# Designing a minibinder for a UspA domain-containing protein from Halobacteria

Target sequence: MYERILVATDGSSGTEAILDHAIATAEPYDATVTPLYVVDSRVVRSASDRDPDDVREELESAGEDALATAADRLEDAGIDVETERRNGNPEREILSVADDIDADLVVLGSHGKSPREKVAGLGSVSESVVKNADRPVMVTRLPDE

Starting binder: MEFFEKLFDTFLALGPGVVLKIGNIIAVSDPDGSYTLYVNGEEVLVTDDPEEVKEAARRYLEAMAQ

Modelled complex:
């Protein structure tokens, strides 16, 4: 019985495809879907000529908007939704939240740039989650160039 | 294995570009319309037949559960 599906989103335009896949997966089980946004600590640090607290607040606000959009999409599809936000390293936080909620499935997208590379062509976040998760993982290859 | 059946059927229905990991297997829906199955990191099957990849995945998962 699958009760919880974790969906990792970065708020990008590819999020819609990831959510479609999460909905298709959740509907047969009446599962709750948990969209997760991770404020990437590396992005905060790489903005070297800006106040880190301002950058963090911008990313947190973008994450709140992304999670609200995801929740609306899921609720319109009749899916029960609980959102999560974390700060840190995306692959570690995804695995940590999956443990915290006892997720039955993790769904995420790949922004990998090599469409011919099967598993190795996944982005570093997706590859790390696939490699290290102790539960089923589905990766949606995002339509990209 | 009702979880496997429904999840794998969803994977097949979503079409090209999806990677599914369950336990020690990884199934890939390749861009060219074929499917690739890995077990413990080793490629064990490439096929155009979605039922063939599903049956193989089921057999490997059942073997590992023993």
């Amino acid at each position: 019985m699958y009760e919880r599906i974790l969906v990792a989103t970065d708020g990008s335009s590819g999020t819609e495809a990831i959510l479609d896949h999460a909905i298709a997966t959740a509907e047969p089980y009446d599962a709750t879907v948990t969209p997760l946004y991770v404020v990437d600590s590396r992005v905060v640090r790489s903005a070297s000529d800006r106040d880190p607290d301002d950058v963090r607040e911008e990313l947190e606000s973008a994450g709140e908007d992304a999670l609200a959009t995801a929740a609306d999409r899921l609720e319109d599809a009749g899916i029960d939704v609980e959102t999560e936000r974390r700060n840190g390293n995306p692959e570690r936080e995804i695995l940590s939240v999956a443990d915290d909620i006892d997720a039955d499935l993790v769904v995420l997208g790949s922004h990998g740039k090599s469409p011919r590379e099967k598993v190795a062509g996944l982005g570093s976040v997706s590859e790390s989650v696939v490699k290290n998760a102790d539960r089923p993982v589905m990766v949606t290859r995002l339509p990209d160039e | 294995m009702e979880f496997f059946e429904k999840l794998f059927d969803t994977f097949l229905a979503l079409g090209p570009g999806v990677v599914l990991k369950i336990g020690n297997i990884i199934a890939v829906s390749d861009p060219d319309g074929s499917y690739t199955l890995y077990v413990n990191g080793e490629e064990v099957l490439v096929t155009d037949d979605p039922e063939e990849v599903k049956e193989a995945a089921r057999r490997y998962l059942e073997a590992m559960a023993q």

The structures here are computed, and each reported effect rests on a prediction of the interface, with nothing measured.

## The binder's strands and loops

Q: The binder's first strand pairs with the target's V139 through the backbone of V19, while L20 rests on the target's M138. Is binding predicted to be tighter or looser after V19R and L20R?

A: Far looser, so the starting design remains the baseline. The variant cannot be placed on the target with confidence. Two long, charged side chains probably suit this largely nonpolar patch poorly, though their effects cannot be separated.

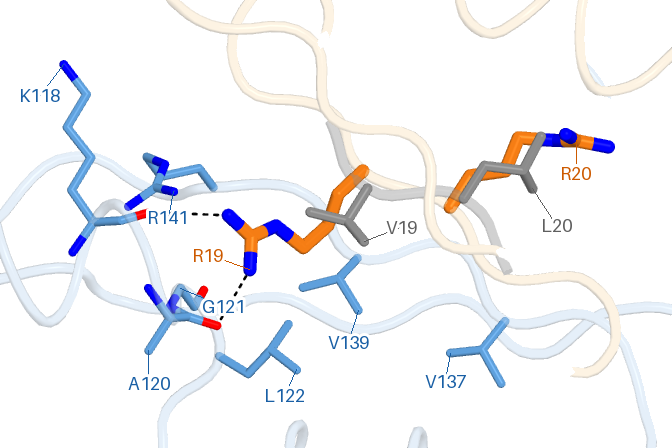
V19R and L20R near the target's L122, V137 and V139, with old side chains in gray, new ones in orange and target residues in blue. These views use one predicted model apiece and draw its polar contacts as dashes; some don't hold up in repeat predictions, and the text doesn't count them.

Q: The binder's E2, in the N-terminal loop, has no lasting target contact, and G17, in the first strand, makes a backbone hydrogen bond with the target's R141. Are E2M and G17N together predicted to be neutral for binding?

A: No, they are predicted to be beneficial, and both enter the baseline. M2 grazes the target's M1, N17 keeps the backbone bond, and the binder's L7 gains contact with the target's Y2. These modest changes do not reveal which edit helps.

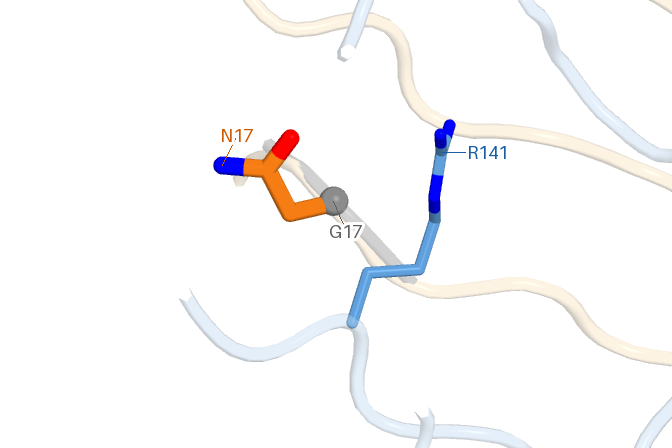
G17N beside the target's R141.

Q: The binder's V18 lies against the target's M138, and D30, in the second strand, forms a salt bridge with the target's K118. Suppose someone swapped in V18A and D30T. Would the prediction be an upgrade?

A: No, a downgrade. A18 only brushes the target's V139, and T30 holds no contact. Neighboring contacts also shift, with the binder's I26 leaving the target's V119. Alanine may be too small to cover M138, but the salt bridge disappears at the same time.

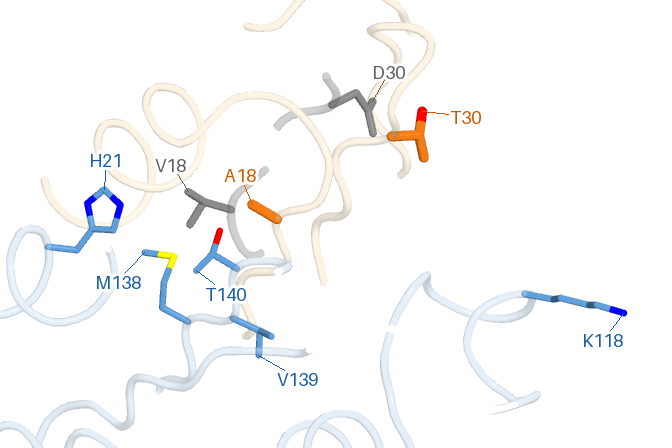
V18A and D30T with the target's M138, V139 and K118.

Q: The binder's D49 sits in a loop with no regular target contact. Is the D49S variant predicted to be the better binder?

A: No, it is predicted to be comparable, and the baseline keeps D49. Serine also stays clear of the target, which likely explains why losing the charge matters so little.

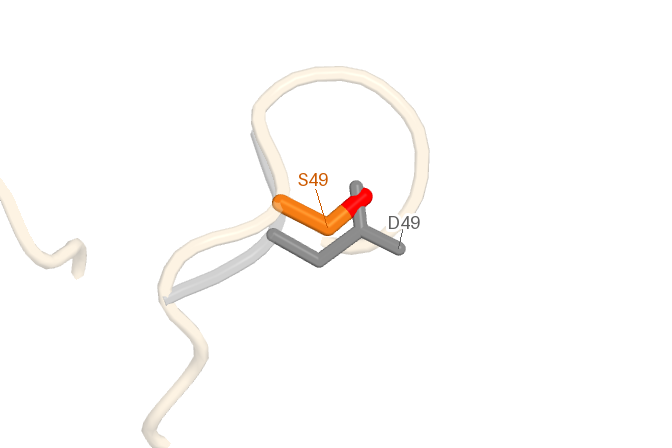
D49S, with no target residue close enough to draw.

## The first helix and its neighbors

Q: In the binder's first helix, F11 skims the target's M138. In its first strand, K21 bonds to the backbone of the target's V130, A133 and V137, and lies against both valines. Is binding expected to be tighter or looser after F11H and K21R?

A: Far looser. H11 adds hydrogen bonds to the target's H21 and T25, and R21 keeps the lysine's bonds but loses its packing against V137. The binder's L14 also slips off the target's M138. Lost nonpolar contact may outweigh the new bonds, though neither edit is tested alone.

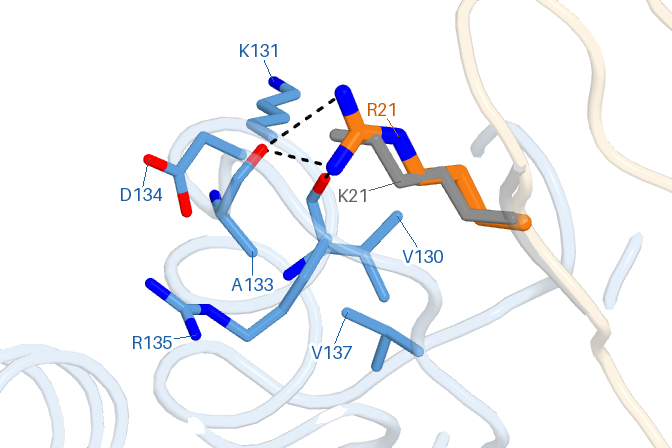
K21R among the target's V130, A133 and V137.

Q: The binder's F3, just before the helix, touches the target's Y2, and N17 pairs with the target's R141. Are F3L and N17G together a neutral change in the prediction?

A: No, they are predicted to be detrimental. L3 still reaches Y2 and G17 retains the backbone bond, so the contacts offer no explanation. Glycine's flexibility could make the strand costlier to hold in place.

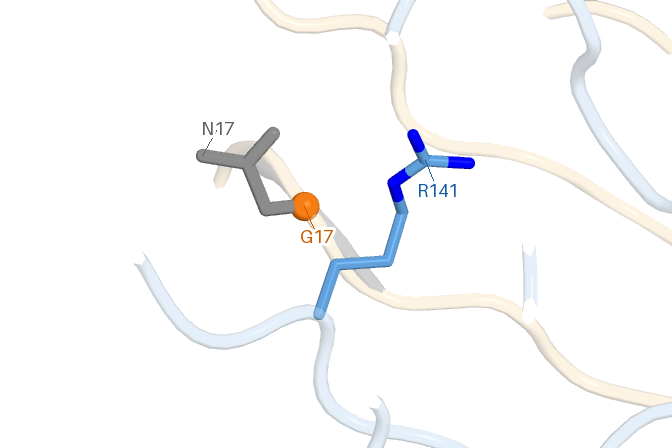
N17G next to the target's R141.

Q: On the binder's helix, L7 nestles against the target's Y2, L105 and P136, and L14 against its H21 and M138. Would swapping in L7K and L14M be a predicted upgrade?

A: No, a downgrade. K7 keeps L105 and P136 but loses Y2, while M14 keeps H21 and trades M138 for A24. A charge beside nonpolar residues and poorer coverage of M138 are both plausible costs.

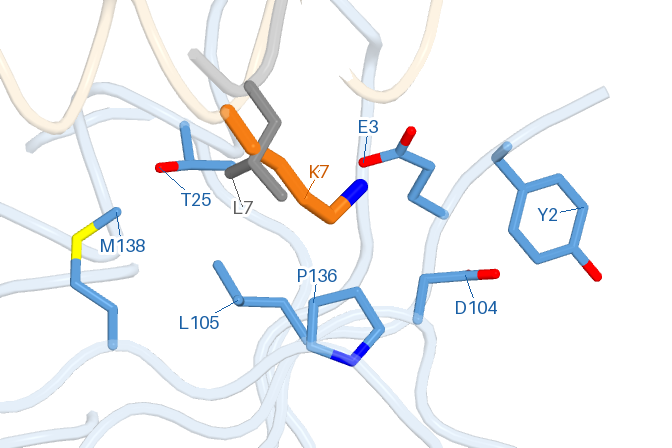
L7K near the target's Y2, L105 and P136.

Q: The binder's F11 lightly touches the target's M138, and L14 spans the target's H21 and M138. Is the variant with F11L and L14A predicted to be the better binder?

A: No, it is predicted to be worse. L11 still skims M138, but A14 reaches only H21, and the binder's T10 loses the target's T25. The smaller side chains probably leave this face of the helix underfilled.

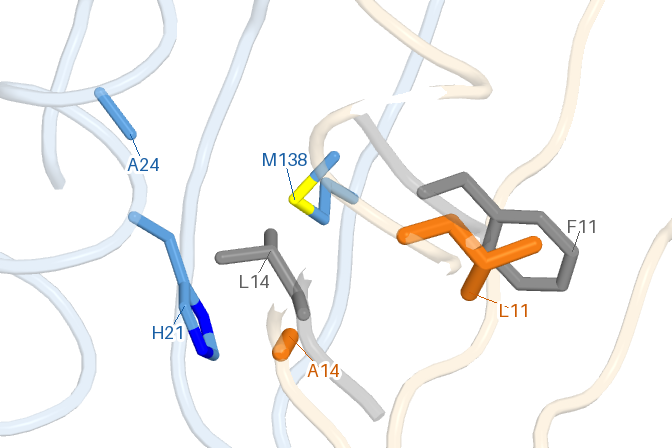
F11L and L14A facing the target's H21, A24 and M138.

Q: Beside this helix, the binder's V18 rests on the target's M138. Is binding predicted to be tighter or looser after V18L?

A: Neither, really, so valine stays. L18 reaches the target's H21 and T140, and the binder's D30 gains a salt bridge to the target's R141. However, binder positions 14 and 18 both lose their packing against M138, so gains and losses may cancel.

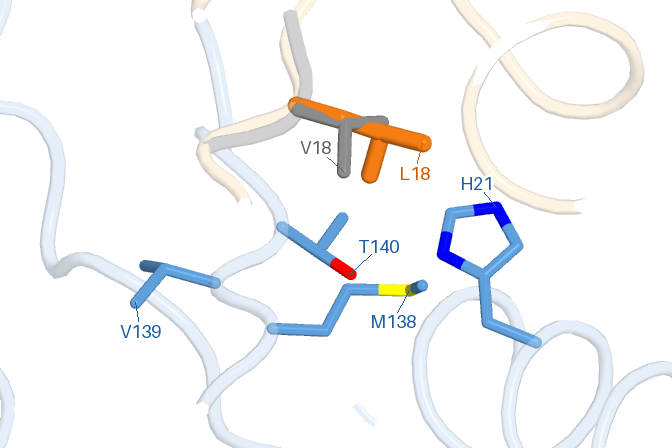
V18L among the target's H21, M138 and T140.

## The N-terminal loop and the strand pairing

Q: The binder's F3 leans on the target's Y2. Is F3M predicted to be neutral for binding?

A: No, it is predicted to be beneficial, and it joins the baseline. M3 gives up Y2 and makes a backbone hydrogen bond to the target's Y29. The binder's M2 now settles against the target's I5 and Y29, and the binder's M1 bonds through its backbone to the target's E3. Replacing the rigid ring seems to let the whole loop find a better seat.

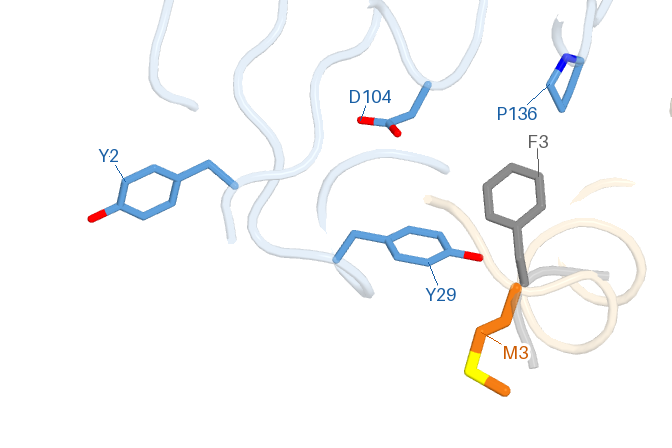
F3M near the target's Y2 and Y29.

Q: The binder's N17 pairs with and lies alongside the target's R141, while L20 covers the target's M138. Suppose someone swapped in N17L and L20Y. Would that be a predicted upgrade?

A: No, a large downgrade. Both new residues keep those contacts, yet the binder's M2 loses the target's I5 and Y29, and its M1 loses the target's E3. The bulkier tyrosine might shift the binder and unseat the loop, but the local contacts do not show a cause.

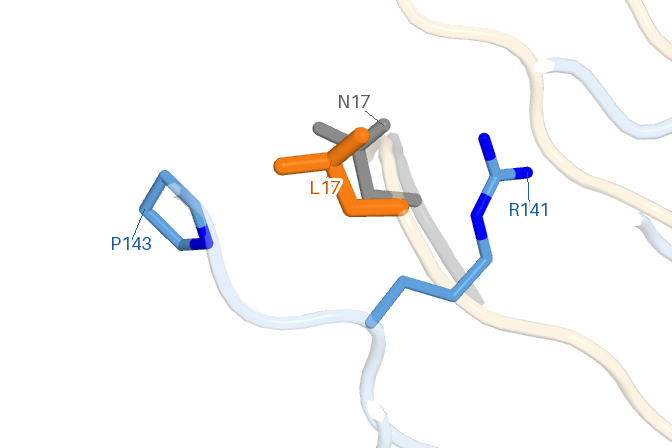
N17L beside the target's R141 and P143.

Q: The binder's M2 is tucked among the target's E3, I5, T25, Y29 and L105. Is the M2R variant predicted to be the better binder?

A: No, it is predicted to be worse. R2 finds no stable contact, and the neighboring binder residues lose their backbone bonds to the target's E3 and Y29. This single edit suggests that methionine anchors the loop in a mostly nonpolar pocket that suits arginine poorly.

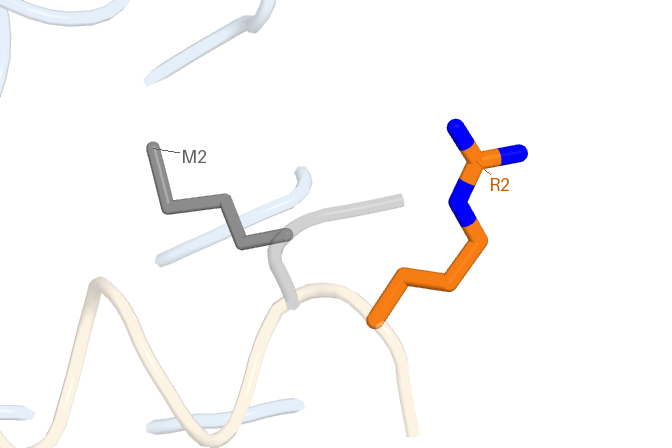
M2R, with the old binder laid onto the new pose and no target residue close enough to draw.

Q: The binder's V18 contacts the target's M138, and D30 has its salt bridge to the target's K118. Is binding predicted to be tighter or looser after V18I and D30N?

A: Tighter, and both edits carry forward. I18 holds M138 while adding the target's H21 and T140. N30 has no lasting contact, and the binder's T36 also lets go of K118, so that salt bridge appears dispensable. Isoleucine may combine valine's strand-friendly branching with leucine's reach, although it is not tested alone.

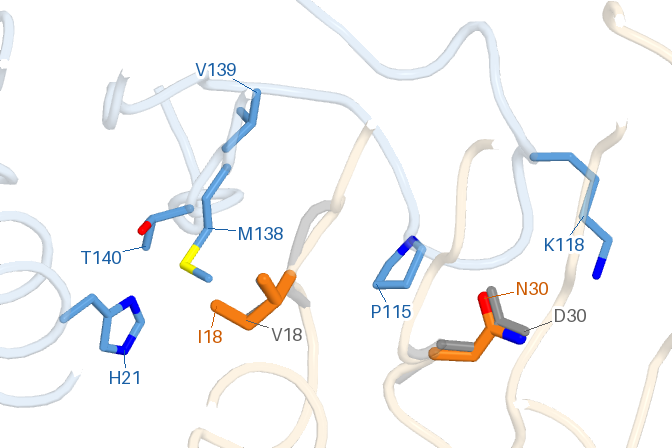
V18I and D30N with the target's H21, M138, T140 and K118.

Q: The backbone of the binder's M1 bonds to the target's E3 and D104, and K6, in the helix, lies against the target's Y29. Are M1S and K6E together expected to be neutral for binding?

A: No, they are predicted to be beneficial, and both enter the baseline. S1 keeps only the E3 bond, E6 still meets Y29, and the binder's M2 gains packing against the target's E3 and T25. A better-seated M2 could explain the result, with either edit responsible.

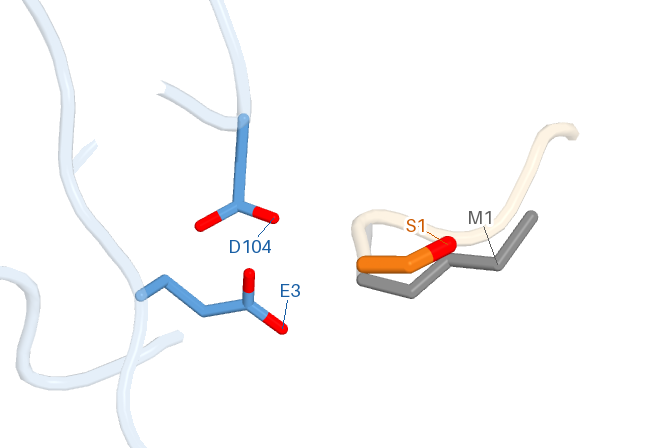
M1S near the target's E3 and D104.

## The helix face and the strand edge

Q: The binder's L7 sits against the target's L105 and P136, and I26, in the second strand, against the target's V119 and V130. Would swapping in L7F and I26Q be a predicted upgrade?

A: No, a downgrade. F7 adds the target's Y2 and D104, but the binder's S1 loses the target's E3, and M2 loses both E3 and I5. Q26 retains only V130. The ring may crowd the loop, and polar glutamine is probably a poorer partner for valines.

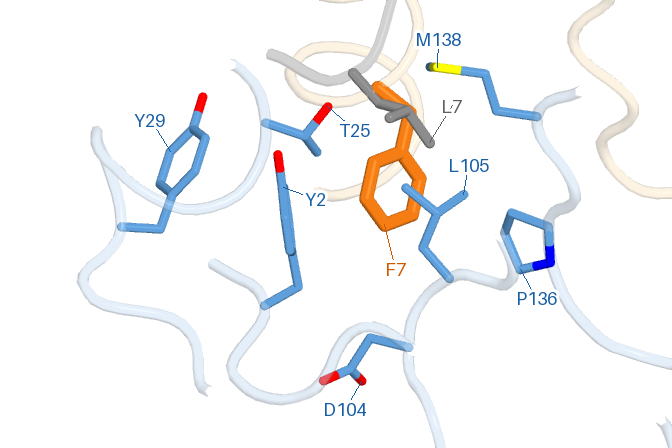
L7F among the target's Y2, D104, L105 and P136.

Q: The binder's F11 still grazes the target's M138, and L14 bridges the target's H21 and M138. Is the variant with F11L and L14V predicted to be the better binder?

A: No, it is predicted to be far worse. L11 loses regular contact, V14 reaches only H21, and the binder's loop loses its hold on the target's E3 and I5. As with the earlier F11L and L14A pair, less bulk seems to impair the helix's fit, but the shared F11L prevents blaming position 14 alone.

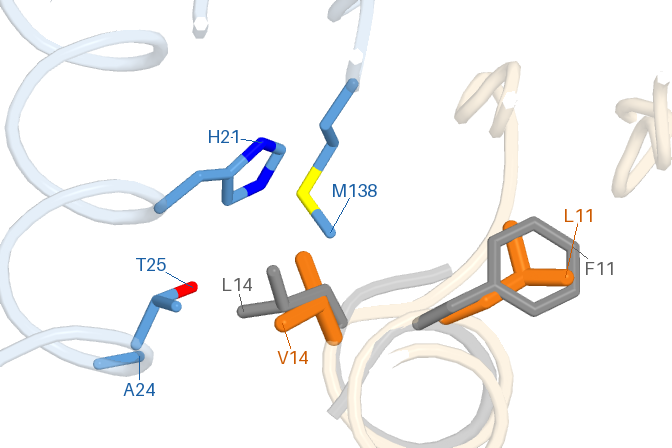
F11L and L14V facing the target's H21, T25 and M138.

Q: The binder's S1 and N17 make backbone hydrogen bonds to the target's E3 and R141, respectively. Is binding predicted to be tighter or looser after S1M and N17G?

A: Looser. Both bonds survive, so the contacts leave this unexplained. Each variant that restores G17 fares worse, which fits a cost of flexibility, but each also carries another edit.

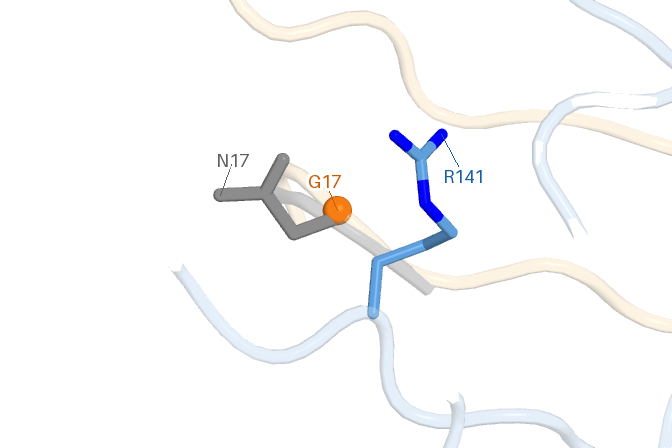
N17G alongside the target's R141.

Q: The binder's M2 fills the pocket around the target's I5, Y29 and L105. Its V19 pairs with the target's V139 and touches the target's A120, L122 and R141. Are M2Q and V19P together predicted to be neutral for binding?

A: No, they are predicted to be highly detrimental, and no reliable bound arrangement emerges. Proline lacks the backbone NH used in strand pairing, and glutamine brings a polar group to the methionine's pocket. Either could contribute.

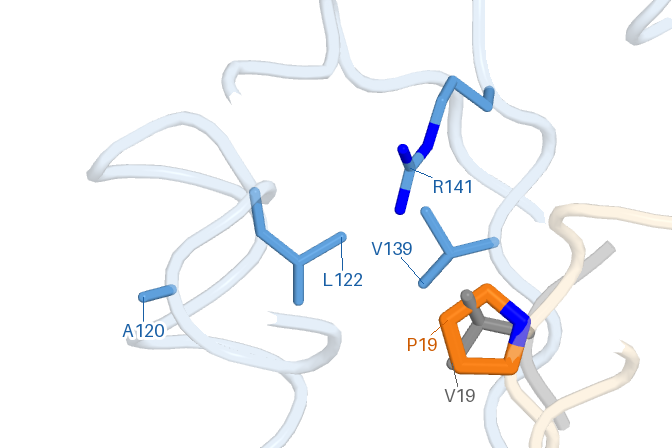
V19P near the target's A120, L122, V139 and R141.

## What this target wants

The best design carries M1S, E2M, F3M, K6E, G17N, V18I and D30N. It is predicted to bind far better than the start, with a confidently modelled interface.

Final binder: SMMFEELFDTFLALGPNIVLKIGNIIAVSNPDGSYTLYVNGEEVLVTDDPEEVKEAARRYLEAMAQ

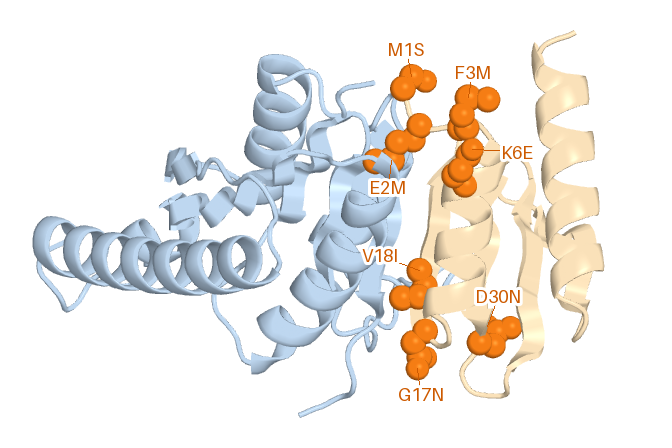
The whole final complex, with the target in pale blue, the binder in pale orange and side chains that differ from the start as orange spheres.

The predictions favor a binder strand that pairs with the target's R141, V139 and V137 through positions 17, 19 and 21, held there by asparagine, valine and lysine. Around the target's M138, they favor nonpolar side chains of fitting size: L14, I18 and L20, with F11 nearby. The binder's I26, V28 and Y38 cover the target's V119 and A120, while the salt bridge to K118 appears optional.

At the N-terminus, the predictions favor methionine at binder position 2 for the pocket around the target's I5, Y29 and L105, and methionine over phenylalanine at position 3. On the helix, the binder's L7 covers the target's L105 and P136, and T10 meets its T25.

They disfavor arginine at binder position 2. With less certainty, because the edits come in pairs, they also disfavor charges in the nonpolar patches, proline or glycine in the pairing strand, smaller residues at 11 and 14, and added bulk at 7 or 20 that may dislodge the loop.